Mutating a nanobody against UPF0248 protein A7316_03630

Target, UPF0248 protein A7316_03630 from unclassified Candidatus Altiarchaeales: MGKIDFEKEVMEKDALNRIMWDPKLNPDDFEICYADRSELKRVNFSDIRVDGDFMVMGDKIIPVHRIRKIIRKGRVVWDKRRV

Starting nanobody, numbered sequentially along the chain: QVQLQESGGGLVQPGGSLRLSCAASGRTFSSDVMSWFRQAPGKEREFVATASSSGSSAFYADSVQGRFTVSRDNAKNTVYLQMNSLKPEDTAVYYCAIKRRDDSGRWKFYWGQGTQVTVSS

Predicted complex (target, then binder):
Amino acid sequence: MGKIDFEKEVMEKDALNRIMWDPKLNPDDFEICYADRSELKRVNFSDIRVDGDFMVMGDKIIPVHRIRKIIRKGRVVWDKRRV
Amino acid sequence: QVQLQESGGGLVQPGGSLRLSCAASGRTFSSDVMSWFRQAPGKEREFVATASSSGSSAFYADSVQGRFTVSRDNAKNTVYLQMNSLKPEDTAVYYCAIKRRDDSGRWKFYWGQGTQVTVSS
Repeated sequence: MGKIDFEKEVMEKDALNRIMWDPKLNPDDFEICYADRSELKRVNFSDIRVDGDFMVMGDKIIPVHRIRKIIRKGRVVWDKRRV
Repeated sequence: QVQLQESGGGLVQPGGSLRLSCAASGRTFSSDVMSWFRQAPGKEREFVATASSSGSSAFYADSVQGRFTVSRDNAKNTVYLQMNSLKPEDTAVYYCAIKRRDDSGRWKFYWGQGTQVTVSS
């Protein structure tokens, strides 16, 4: 089963840049879970723009350190608590 | 639609330095993120570095971290790659890239022509 998991200690922006720029990955396969006040929200990677330390989603700008999980095709492939 | 032109490649001895440039023209957006890739003979094209659209931050492949620096001049629509402490394994054609959705809604890379970097005694 040739799944791609991000390595231990990969930071949020490193993971996002790999999704965007690795030619072997399809950005449409990914979802981002991030903290919004007391809620955990989920967004498709293709609905965000990664720019340095921020995710831009329409009129919202969310720091990447708010990301808690990254999901590929329904499977968690990155989890912030994996430090 | 968008055109990318790399320059600055050449032959350099191990331990040397080169500075690559990539100028973007045609249809460009201020929000575009520009990146560097490279391809050695017989190998797949691999990611090297990218700069944020503002140029304020950067992300690097592990193999070049600490040796290469990417920067961006938005007034010139140009991204640079400063390559220091060059090694023979850095020998490759270096490409500039933008990744966008095409007219069909599919993610597509837009590449420059490439510039050759050769690190050899």

The site on the target takes in helical residues K13, D14, N17, I19, M20 and W21, a loop from D22 to N26, and nearby P27, D28 and S46. It extends to a strand carrying R49, V50 and D51. All structures and outcomes here are computed rather than measured, with each effect judged by comparing modelled interfaces. Each trial mutates the running best, initially the starting nanobody.

Trial 1, S35Y+R101Y: the binder is predicted to be far looser than the running best. Originally, binder S35 lies against target W21, while R101 in CDR3 forms a salt bridge with target D28 and a hydrogen bond with S46. The variant has no reliable pose. Crowding at W21 and loss of the charge pair are both plausible causes.

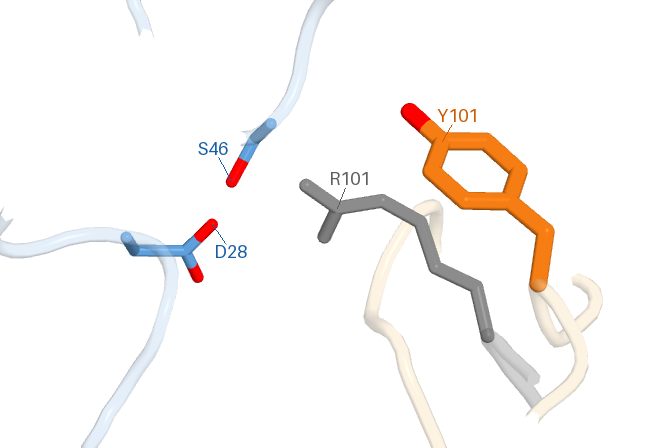
R101Y near target D28 and S46, overlaid on the earlier pose, with the old side chain gray, the new one orange and target residues blue. Each close-up shows one of several predicted models, with close polar atoms joined by dashes; the text goes by what most predictions agree on, which may be fewer bonds.

Trial 2 is K99W, and predicted binding strength is far lower than for the running best. The CDR3 lysine hydrogen-bonds to the backbone of target M20 and rests against M20 and W21. With tryptophan, no dependable pose emerges. A rigid, uncharged ring probably cannot replace a flexible chain that reaches a backbone carbonyl.

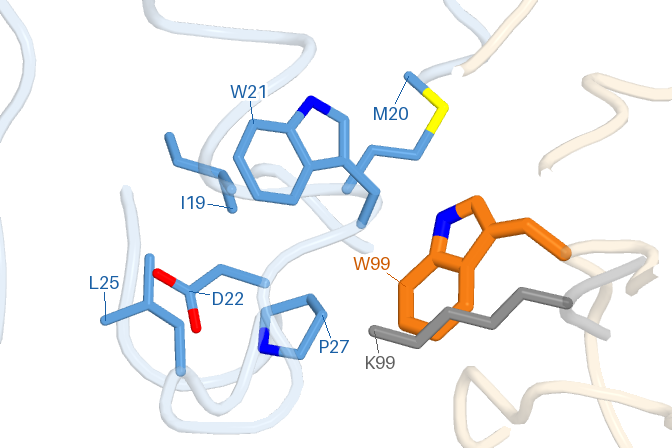
K99W beside target I19, M20, W21, D22, L25 and P27.

Trial 3 is A58E+F59Q, whose modelled affinity is lower than that of the running best. CDR2 position 58 only grazes target K13, before and after. Binder F59 lies against target D14 and N17; glutamine touches K13 and N17 and hydrogen-bonds to D14 and the K13 backbone. Binder F37 also loses target P23. The new bonds apparently do not compensate, though neither mutation is isolated.

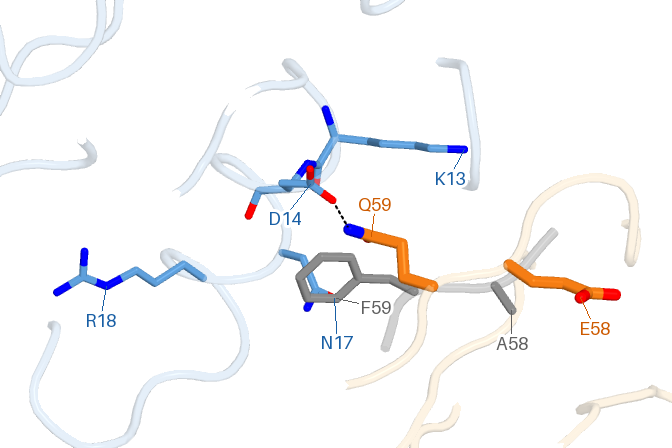
A58E+F59Q beside target K13, D14, N17 and R18.

Trial 4 is S53P+W107V, and the interface is expected to bind much worse. Binder S53 in CDR2 hydrogen-bonds to target D51 through both backbone and side chain. W107 in CDR3 covers target M20 and P27 and hydrogen-bonds to D28. The variant cannot be placed with confidence. Proline lacks an amide hydrogen and a hydroxyl, and valine lacks the indole's reach and donor, so either could be responsible.

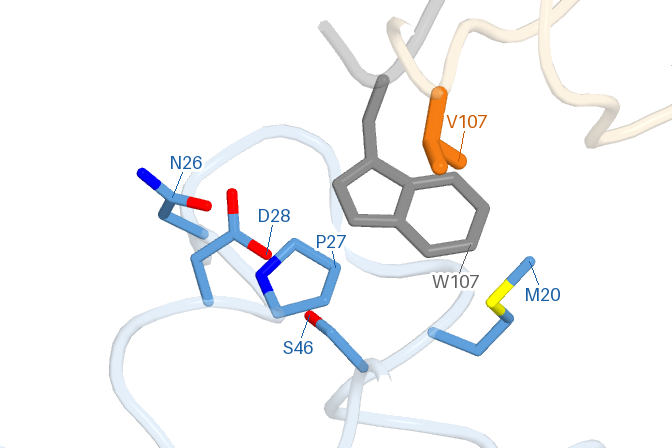
W107V overlaid on the earlier pose, near target M20, N26, P27, D28 and S46.

Trial 5, K99I: the prediction is a much looser binder, again without a trustworthy pose. Isoleucine keeps a hydrophobic surface but cannot make the lysine's hydrogen bond to the target M20 backbone. Together with K99W, this suggests that position 99 needs a long, positively charged donor.

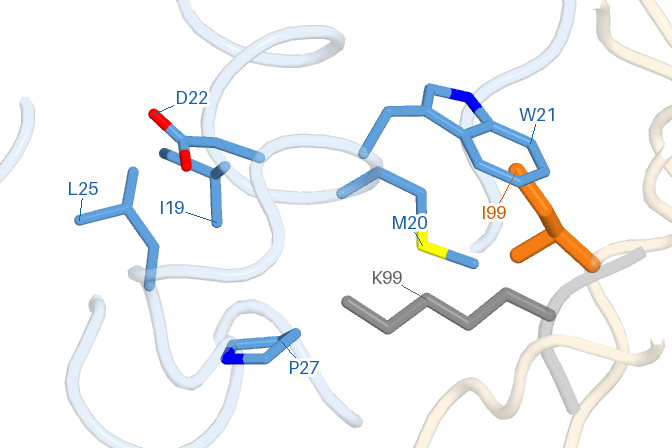
K99I overlaid on the earlier pose, near target I19, M20, W21, D22, L25 and P27.

Trial 6 is R101K+F109W, and computed binding strength falls far below that of the running best. Lysine keeps the charge that binder R101 offers target D28, but has less reach and fewer donors. Tryptophan enlarges the CDR3 ring that sits on target W21 and P23. No convincing pose results, and this trial cannot separate the two effects.

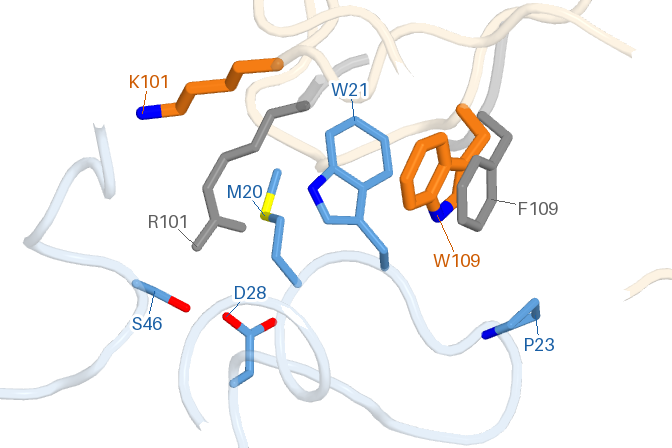
R101K+F109W overlaid on the earlier pose, near target M20, W21, P23, D28 and S46.

Trial 7 is T50N, whose predicted affinity is higher than that of the running best. The CDR2 threonine only brushes target N17 and W21, whereas asparagine hydrogen-bonds to N17, probably because its amide reaches further. Elsewhere, the binder's S31 backbone bonds to target R49, V33 meets D51, and S57 bonds to K13. T50N is carried forward.

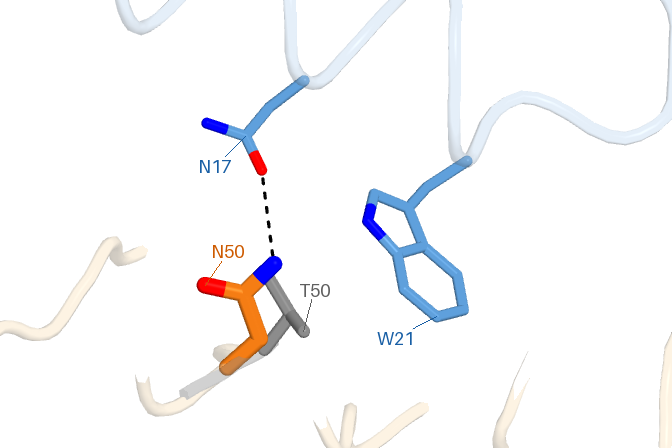
T50N beside target N17 and W21.

Trial 8 is V33S, and the modelled interface binds worse. The CDR1 valine sits against target W21 and D51, while serine keeps only marginal contact with W21. Binder R101 picks up a bond to target S46, but the bonds from binder S31 to R49 and N50 to N17 disappear. Valine's nonpolar bulk may steady these neighbours.

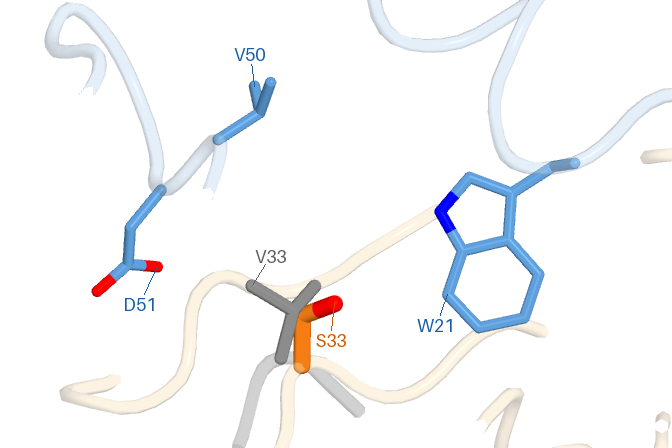
V33S beside target W21, V50 and D51.

Trial 9, S31W: the binder is predicted to be far tighter than the running best. In CDR1, a backbone hydrogen bond to target R49 gives way to an indole lying against that arginine, a pairing that can offer cation–π attraction. Binder S52 and S54 also gain hydrogen bonds to target D51. These gains seem to outweigh the lost contacts of binder V33 with target D51, E44 with K24, and A58 with K13. S31W joins T50N in the running best.

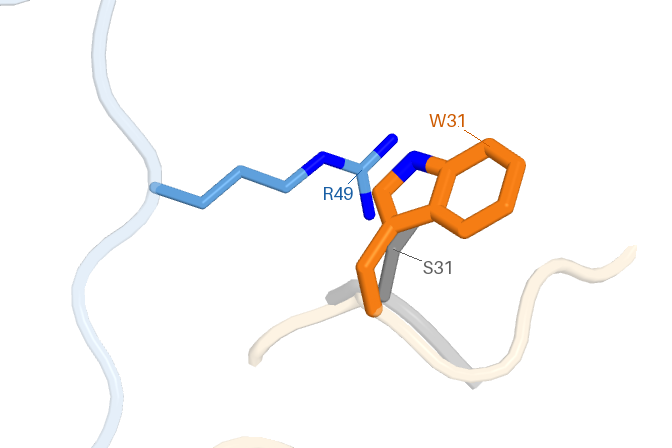
S31W beside target R49, with the old binder overlaid on the new pose.

Trial 10 is F59M, and expected binding strength is lower than for the running best. Binder F59 now spans target K13, D14 and N17. Methionine keeps D14 and N17 but misses K13, and binder W111 gains contact with target P23. A flexible chain probably covers this helix face less well than a flat ring.

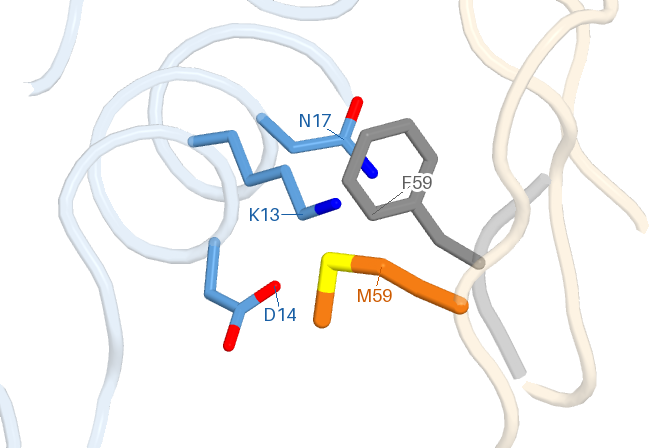
F59M beside target K13, D14 and N17.

Trial 11 is F29D, whose computed affinity is about the same as that of the running best. The CDR1 phenylalanine has no consistent target contact. Aspartate forms a salt bridge with target R49, and binder W31 gains D51. The cost of stripping water from the charges may offset the attraction. The running best is unchanged.

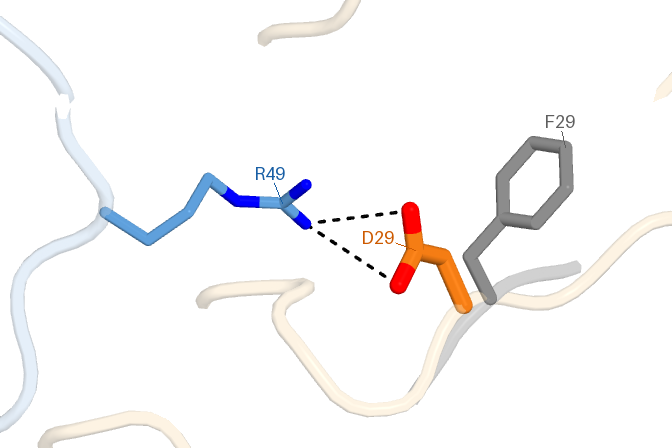
F29D beside target R49.

Trial 12 is F29D+K99R, and the interface is predicted to bind better. Binder D29 again pairs with target R49. In the running best, K99 hydrogen-bonds to the backbone of target I19, D22 and L25; arginine adds the M20 backbone and keeps the packing against M20 and P27. Binder W31 gains target D51 and V56, while F109 loses W21. Since F29D alone is neutral, the gain probably comes from arginine's broader spread of donors, although K99R is not tested alone. Both mutations are carried forward.

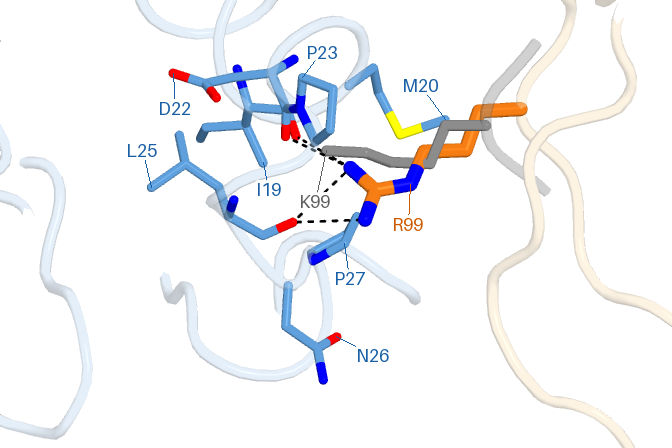
K99R beside target I19, M20, D22, P23, L25, N26 and P27.

Trial 13, F59V: the modelled binder is looser than the running best. Of the target residues under the phenylalanine, valine keeps N17 and loses K13 and D14. Binder S57 also loses its bond to K13, although F109 regains target W21. Valine seems too short to span the patch.

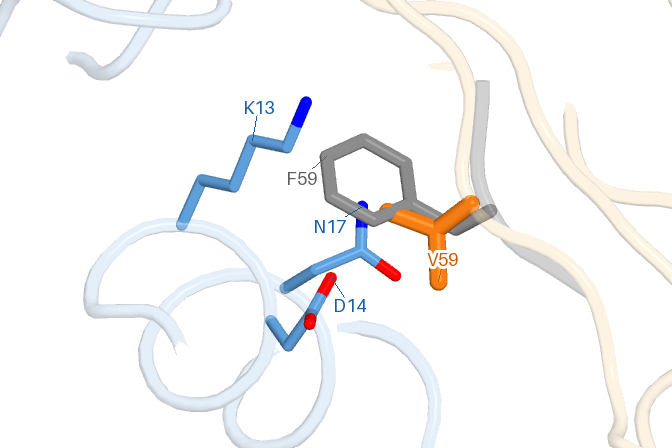
F59V beside target K13, D14 and N17.

Trial 14 is S54Y, and predicted binding strength is lower than for the running best. The CDR2 serine hydrogen-bonds to target D51 through backbone and side chain, whereas tyrosine hardly reaches it. Binder S52 loses D51 too, and S53 loses its backbone bond to D51 while gaining a bond to the target V50 backbone. The bulky ring probably disrupts a compact cradle around the carboxylate.

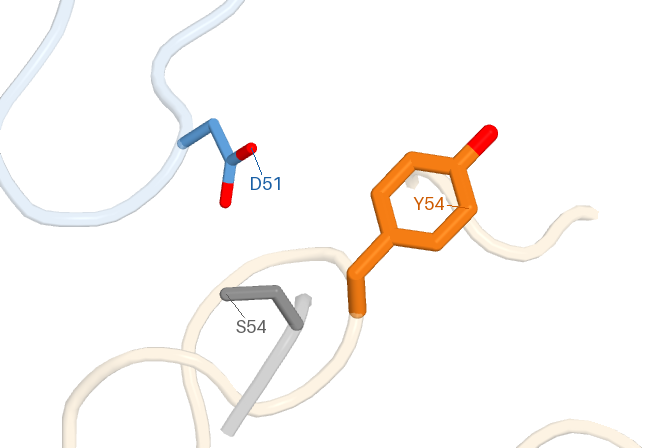
S54Y beside target D51.

Trial 15 is F59L, whose expected affinity is far lower than that of the running best. Leucine keeps target D14 and N17 but loses K13, as does binder S57, while F109 regains target W21. Hydrophobicity alone apparently cannot replace the ring. The contacts do not explain why leucine fares worse than valine.

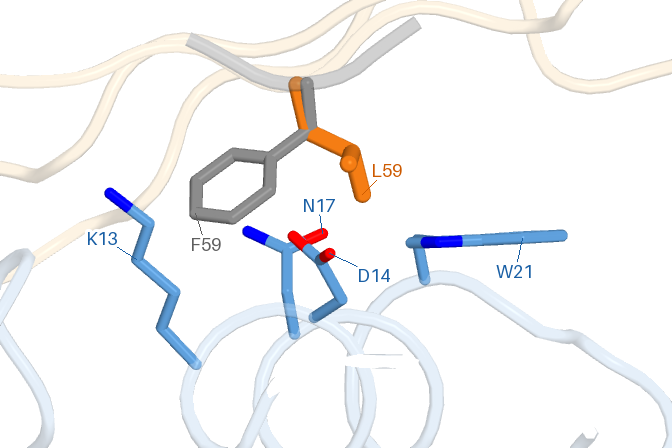
F59L beside target K13, D14, N17 and W21.

Trial 16 is F109W, and the modelled interface binds about as well as before. Phenylalanine touches target P23, tryptophan touches both W21 and P23, and binder W107 gains a hydrogen bond to target S46. The extra contacts bring no clear benefit, so F109 stays. This tolerance points to R101K as the likelier problem in trial 6, though the background differs.

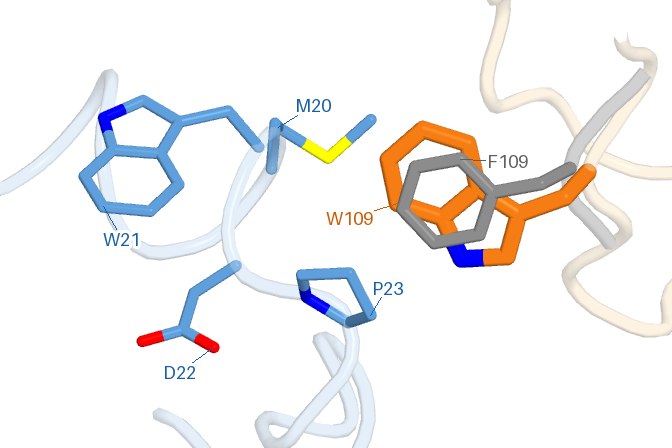
F109W beside target M20, W21, D22 and P23.

The best design overall is that of trial 12, carrying F29D+S31W+T50N+K99R. It has a confidently modelled interface and is predicted to bind far better than the starting nanobody.

Final sequence: QVQLQESGGGLVQPGGSLRLSCAASGRTDSWDVMSWFRQAPGKEREFVANASSSGSSAFYADSVQGRFTVSRDNAKNTVYLQMNSLKPEDTAVYYCAIRRRDDSGRWKFYWGQGTQVTVSS

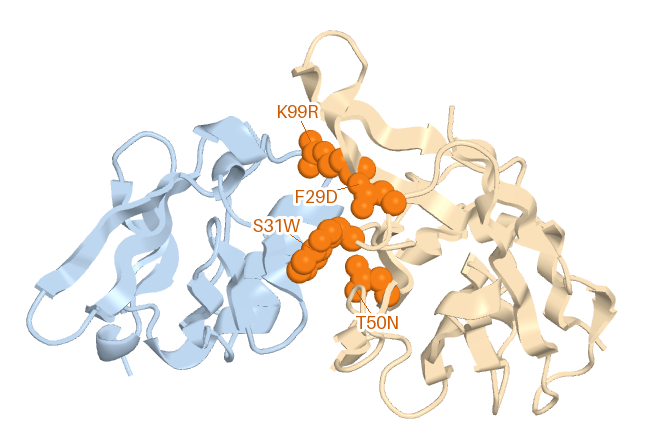
The final complex, with the target pale blue, the binder pale orange and the mutated side chains as orange spheres.

Along the target's strand, the predictions favor tryptophan at binder position 31 against R49, and small serines at 52 to 54 around D51. Aspartate at 29 pairs with R49 but adds no clear benefit alone. On the target helix, they favor asparagine at binder position 50 for N17 and phenylalanine at 59 across K13, D14 and N17.

Around target I19 to L25, the predictions favor a long, positive donor at binder position 99, preferably arginine, to engage the backbone. Binder F37, F47 and either phenylalanine or tryptophan at 109 cover the target's W21 and P23 patch. R101 and W107 both engage target D28 and look worth keeping, though each is changed only alongside another mutation. The changes to avoid are hydrophobic residues at 99, non-aromatic residues at 59, a bulky ring at 54 and serine in place of V33.